# Editing a nanobody against acyl carrier protein

Target, acyl carrier protein from Hyphomicrobiales: MTDETTLIPEISDVLESVTNKRVELSPEMNIVNDLGLDSIAVMNFCMALEDRFDISIPLNDMASVVTVADLANTIETLRSNA

Starting nanobody binder, numbered sequentially along the chain: EVQLVESGGGLVQTGGSLRLSCTASGSISSFGLVGWYRQVPGTQYELVAGILLNVKLLYEDSVKGRFTISRDNAKNTLYLQMNSLKPEDTGMYYCAGRKETPRDYSWGQGTQVTVSS

Predicted starting complex, target first:
Amino acid sequence: MTDETTLIPEISDVLESVTNKRVELSPEMNIVNDLGLDSIAVMNFCMALEDRFDISIPLNDMASVVTVADLANTIETLRSNA
Amino acid sequence: EVQLVESGGGLVQTGGSLRLSCTASGSISSFGLVGWYRQVPGTQYELVAGILLNVKLLYEDSVKGRFTISRDNAKNTLYLQMNSLKPEDTGMYYCAGRKETPRDYSWGQGTQVTVSS
């Protein structure tokens, strides 16, 4: 269990706010394939995460995120460097 | 600094076409993400079509095959060609661009698109 798992509930809250659906998230879930987000929905989701966590996610990172764990790790890294 | 001005909105019948234009006072390519956002009543602004990192075209699934984003760097103008319009495409469309460092957005004033049945 890593520090990323403490972020997953907050990430789920943001996902609900942009999709209006509650989804139980697990670290291995694929943002596109398992959550059904198209490329623009992923961008909108990431921008909402920036606001929630007061971070700036590089556009390259938004374009390359794959799993919930990847996203949680990215958020934690950016918060630590802020 | 960079000002964005939209045009081309209006009233059109289902199945019709519109071409939105967004003229920038500076370089469109200076934005890491530039595109068209739509606000539908009761919702947040949604990116409908965008150019990411000057190379990747992004489209909302509901508009793929119907909308085409393009730009003319010589004219500092971004375009959205909207074909086969449907009533659900109705909304206020905004041209906006995002800079990376620091994170900052430039927004136009919006142009109304209304599609009648």

Every structure and binding effect described here is computed, not measured.

## Step 1

What do G32V, L58M and Y105H do to the starting binder?

Prediction: The variant greatly underperforms in silico and has no reliable pose. In the baseline, binder G32 grazes target L59, while binder L58 and Y105 rest on target I40 and M47 respectively. Crowding or poorer packing could be responsible, but the edits cannot be separated.

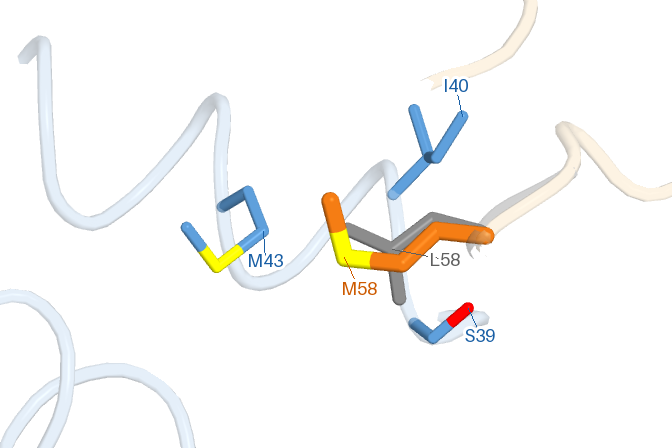
L58M on the baseline pose, with the old side chain gray, the new one orange and target S39, I40 and M43 blue. These views use one predicted model apiece and draw its polar contacts as dashes; a bond that most other predictions lack is treated as absent in the text.

## Step 2

How does the binder respond to R103N with Y105F?

Prediction: The pair is predicted to impair binding, and its placement is uncertain. Binder R103 normally forms salt bridges with target E50 and D51, which a neutral asparagine cannot make. Lost charge is a plausible cause, though binder Y105 also gives up its hydroxyl.

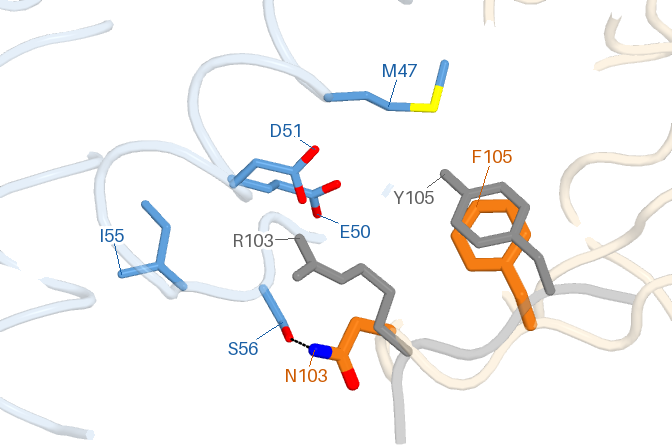
R103N and Y105F with target M47, E50, D51, I55 and S56.

## Step 3

What follows from the charge reversal K56E in CDR2?

Prediction: The edit is predicted to be tolerated, with no net gain, so the baseline stays. Binder K56 has no steady contact, whereas the glutamate hydrogen-bonds to target S39. Elsewhere, binder R103 rearranges its contacts and binder E100 loses packing and a hydrogen bond with target L59, possibly offsetting the new bond.

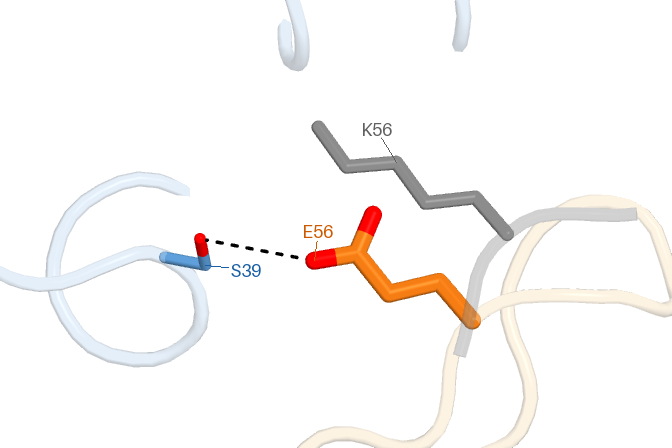
K56E with target S39.

## Step 4

What if L33F accompanies R103N?

Prediction: The calculation disfavors this pair and settles on no dependable pose. Binder L33 only brushes target M43 and L59, and a rigid ring may not fit there. Removing the charge of binder R103 could equally explain the result.

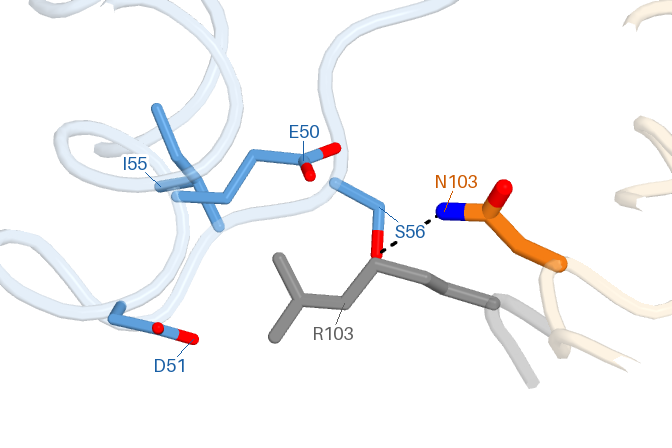
R103N with target E50, D51, I55 and S56.

## Step 5

How do L53V, R103N and Y105N fare together?

Prediction: They perform about as well as the baseline in silico and are not kept. None of the shorter side chains holds a steady contact, but binder framework residues Y37 and Y45 now lie against target M47, and binder L47 makes a backbone hydrogen bond to target N44. These contacts may compensate for the missing salt bridges.

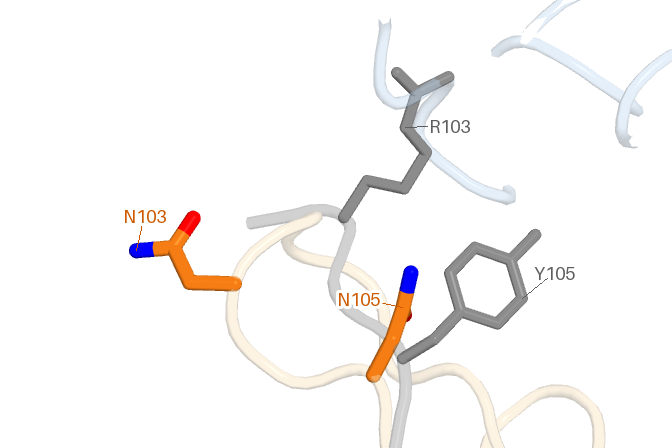
R103N and Y105N, with the old binder laid onto the new pose and no target residue near enough to draw.

## Step 6

What comes of combining G32Y, L33G and L53F?

Prediction: The combination is predicted to be severely damaging, leaving no trustworthy pose. In the baseline, all three binder positions lie near target L59. Replacing one CDR1 glycine and introducing another might reshape that loop, though no single edit can be blamed.

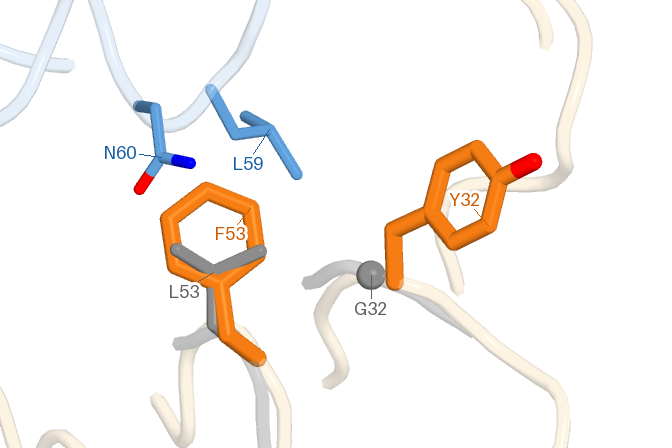
L53F and G32Y on the baseline pose, with target L59 and N60.

## Step 7

What is the effect of R98I and R103Y in CDR3?

Prediction: The modelled interface deteriorates sharply, and no clear pose emerges. In the baseline, both arginines pair with target E50 and donate hydrogen bonds to the target backbone. Neither replacement is charged, which probably leaves this acidic patch without a partner.

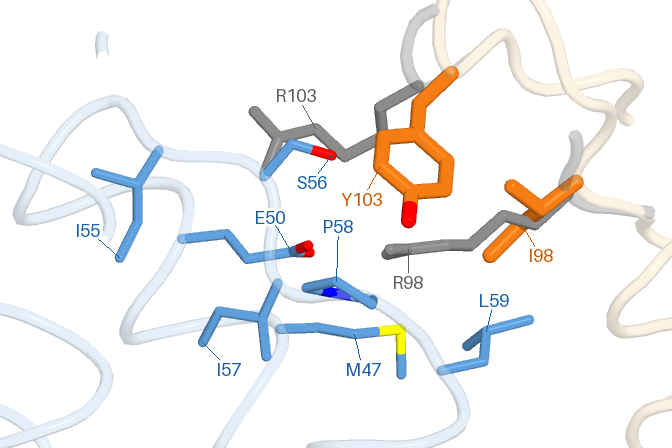
R103Y and R98I on the baseline pose, with target M47, E50 and I55 through L59.

## Step 8

What does Y105V do by itself?

Prediction: The calculation is indifferent to it, and the baseline stands. Valine gives up the tyrosine's contact with target M47, and binder R103 stops packing against target E50. The aromatic ring therefore seems dispensable.

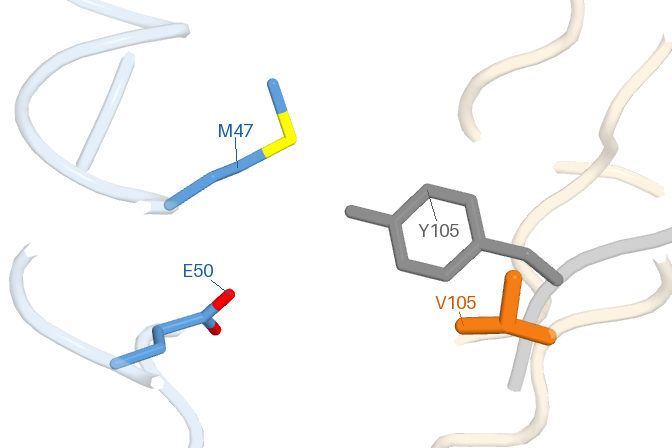
Y105V with target M47 and E50.

## Step 9

How do the CDR2 edits L52A, L53M and Y59R play out?

Prediction: They are strongly disfavored by the calculation, which cannot place the binder reliably. Alanine trims away the leucine that covers target M43 and L59, methionine alters the packing at target L59 and N60, and arginine brings charge near target I40. Any of these could disturb the hydrophobic fit.

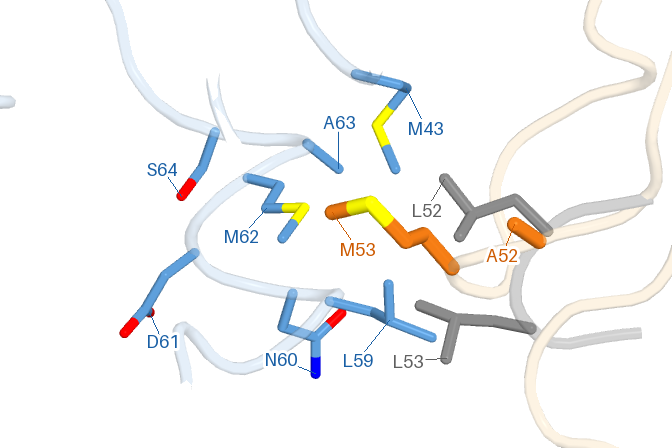
L53M and L52A on the baseline pose, with target M43 and L59 through S64.

## Step 10

What happens with N54G and D104A?

Prediction: The modelled interface is essentially unchanged, and neither edit is adopted. These binder positions make no lasting target contact before or after, which likely explains their tolerance.

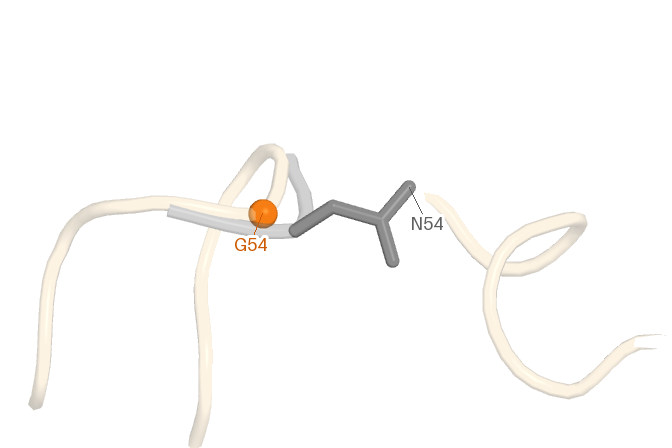
N54G, with no target residue close enough to show.

## Step 11

What does R98S do alone?

Prediction: This edit is predicted to impair binding severely, with no credible pose. Binder R98 forms a salt bridge with target E50, hydrogen-bonds to the backbone of target I57 and leans on target L59. The loss belongs to this one position, presumably because serine lacks both the charge and the reach.

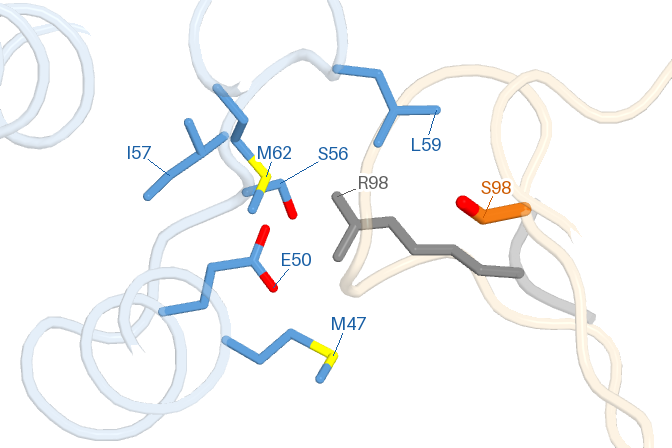
R98S with target M47, E50, S56, I57, L59 and M62.

## Step 12

How does L53F behave alongside K56E?

Prediction: The pair outperforms the baseline in silico, and both edits carry forward. Like the leucine before it, binder F53 sits against target L59 and N60, while binder E56 adds a hydrogen bond to target S39. The binder framework gains contacts with target D38, N44 and M47, although binder R103 loses its salt bridge to target E50. Since K56E alone is neutral, the broader ring probably contributes, either independently or together with the glutamate.

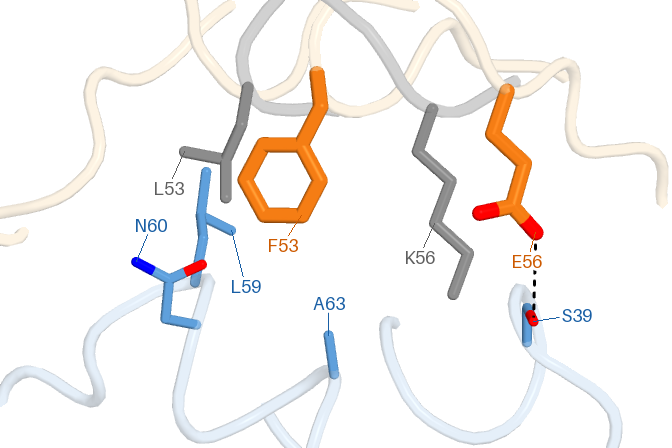
L53F and K56E with target S39, L59, N60 and A63.

## Step 13

What does E100I change in CDR3?

Prediction: The edit is predicted to be advantageous and joins the baseline. Isoleucine keeps the backbone-to-backbone hydrogen bond with target L59 and the packing on target N60, but cannot make glutamate's side-chain hydrogen bonds. Binder L33 and L52 now meet target M43 and binder Y105 meets target M47, while a salt bridge to target D38 disappears. Removing negative charge near an acidic target may help, as may the added packing.

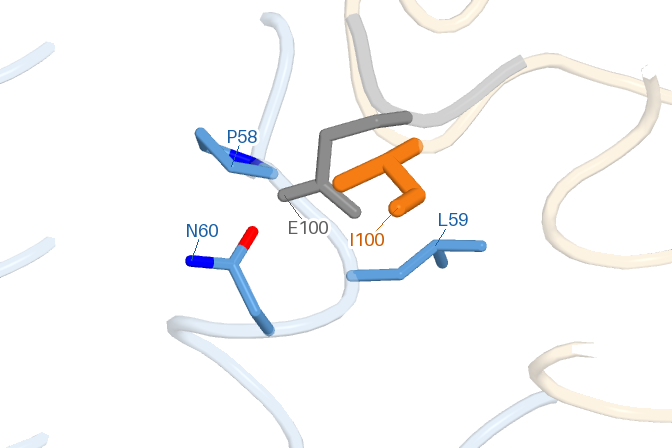
E100I with target P58, L59 and N60.

## Step 14

Where do F53L, L58I and R103Y lead?

Prediction: The variant underperforms by a wide margin in silico, and its pose is unresolved. Binder R103 now bridges to target D51 and D54, a role tyrosine cannot fill. The other edits remove the ring beside target L59 and shift the side-chain branching beside target S39 and I40, so the cause may be shared.

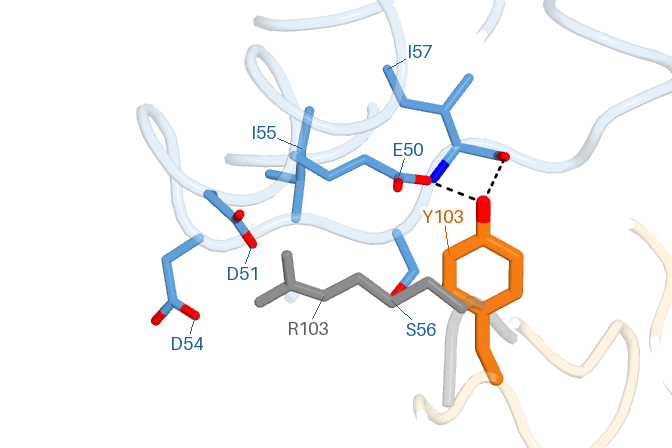
R103Y with target E50, D51 and D54 through I57.

## Step 15

What about R103V on its own?

Prediction: The modelled interface deteriorates drastically, leaving no convincing pose. Valine can reproduce neither the salt bridges to target D51 and D54 nor the side-chain hydrogen bonds to the backbone of target E50 and I55. This baseline appears to depend on the arginine, although step 5 does without it in a different setting.

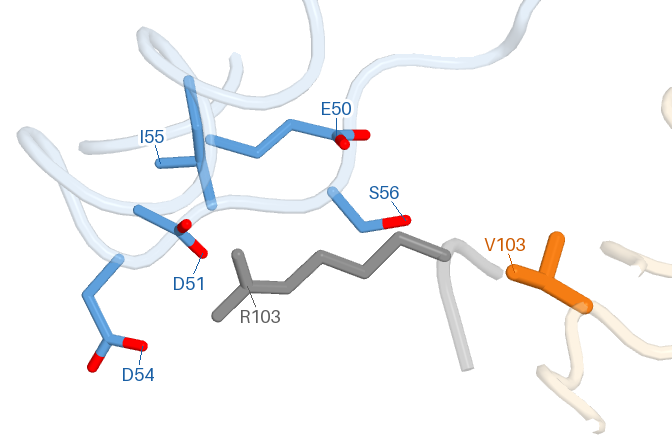
R103V on the baseline pose, with target E50, D51, D54, I55 and S56.

## Step 16

How does L58H combine with R103Y?

Prediction: Together they are predicted to be highly damaging, and the binder's position is uncertain. Losing the arginine may suffice, given step 15. Histidine could also suit the nonpolar target I40 less well than leucine does.

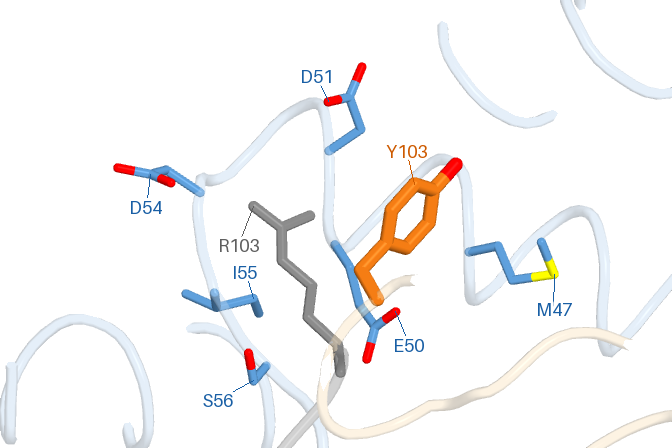
R103Y with target M47, E50, D51, D54, I55 and S56.

## Step 17

What results from L52R and I100L?

Prediction: The calculation heavily disfavors the pair and finds no firm pose. Binder L52 rests on target M43, where burying a charge would probably be costly. The subtler change beside target N60, from isoleucine to leucine, is not tested separately.

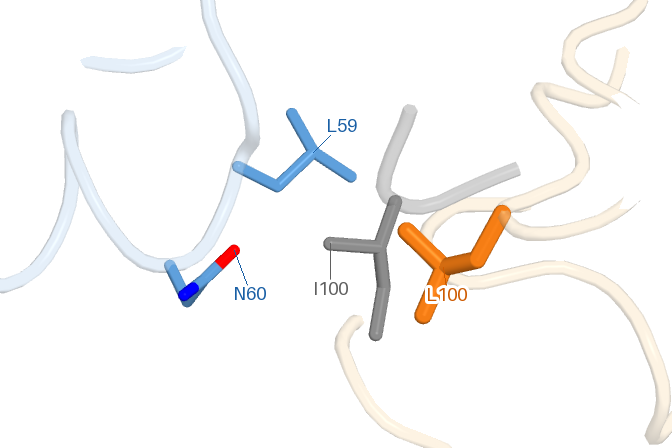
I100L on the baseline pose, with target L59 and N60.

## Step 18

How does the binder take G32S, R98T and R103Y?

Prediction: These edits are predicted to impair binding greatly, and no reliable pose remains. Both binder arginines facing target E50, D51 and D54 are gone, a likely cause in view of steps 11 and 15. The role of the serine near target L59 is unknown.

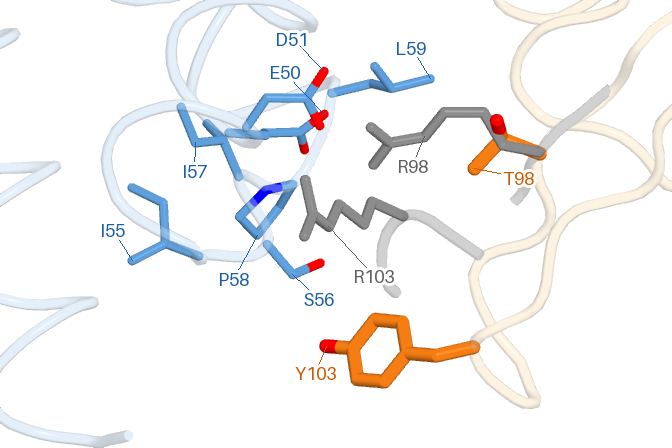
R103Y and R98T on the baseline pose, with target E50, D51 and I55 through L59.

## Step 19

What do V55T, P102S and Y105R bring?

Prediction: The modelled interface improves greatly, and all three edits are kept. Binder T55 still has no steady contact, binder S102 only skims target S56, and binder R105 lies on target M47 as the tyrosine does. Binder R103 gains packing on target D54 but loses its hydrogen bond to target I55, and binder T101 leaves target P58. These contacts do not explain so large a gain. Extra positive charge near the acidic patch might, but no edit is isolated.

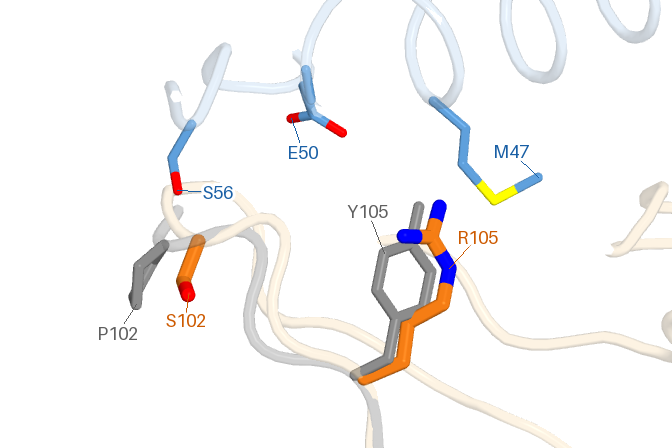
Y105R and P102S with target M47, E50 and S56.

## What does this target want from a binder?

The best design carries L53F, V55T, K56E, E100I, P102S and Y105R, and far outperforms the starting binder in silico.

Final sequence: EVQLVESGGGLVQTGGSLRLSCTASGSISSFGLVGWYRQVPGTQYELVAGILFNTELLYEDSVKGRFTISRDNAKNTLYLQMNSLKPEDTGMYYCAGRKITSRDRSWGQGTQVTVSS

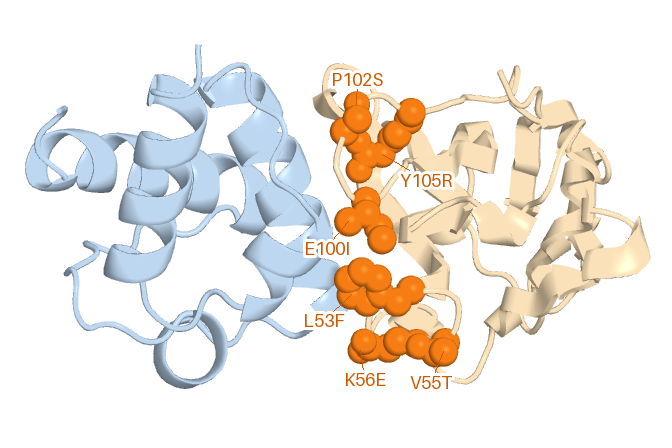
The final complex, with the target pale blue, the binder pale orange and side chains that differ from the start as orange spheres.

The predictions favor long, positive CDR3 side chains at the target's acidic patch. Binder R98 pairs with target E50, binder R103 pairs with target D51 and D54, and both also bond to the target backbone. Binder position 100 holds target L59 through its main chain and does better as isoleucine than as glutamate. Binder position 105 needs no ring, and arginine there belongs to the best combination.

Beside these charges, the predictions favor nonpolar cover: binder L33 on target M43, binder Y37 on target M47, binder L47 and L58 on target I40, and binder F53 on target L59 and N60. Binder E56 supplies a hydrogen bond to target S39, though it brings no gain alone.

The clearest thing to avoid is replacing binder R98 or R103 with a neutral residue, which is tolerated only once, when new framework contacts accompany R103N. Edits at binder G32, L33, L52 and L58 appear only in disfavored combinations, so they call for caution, although their individual effects remain unknown.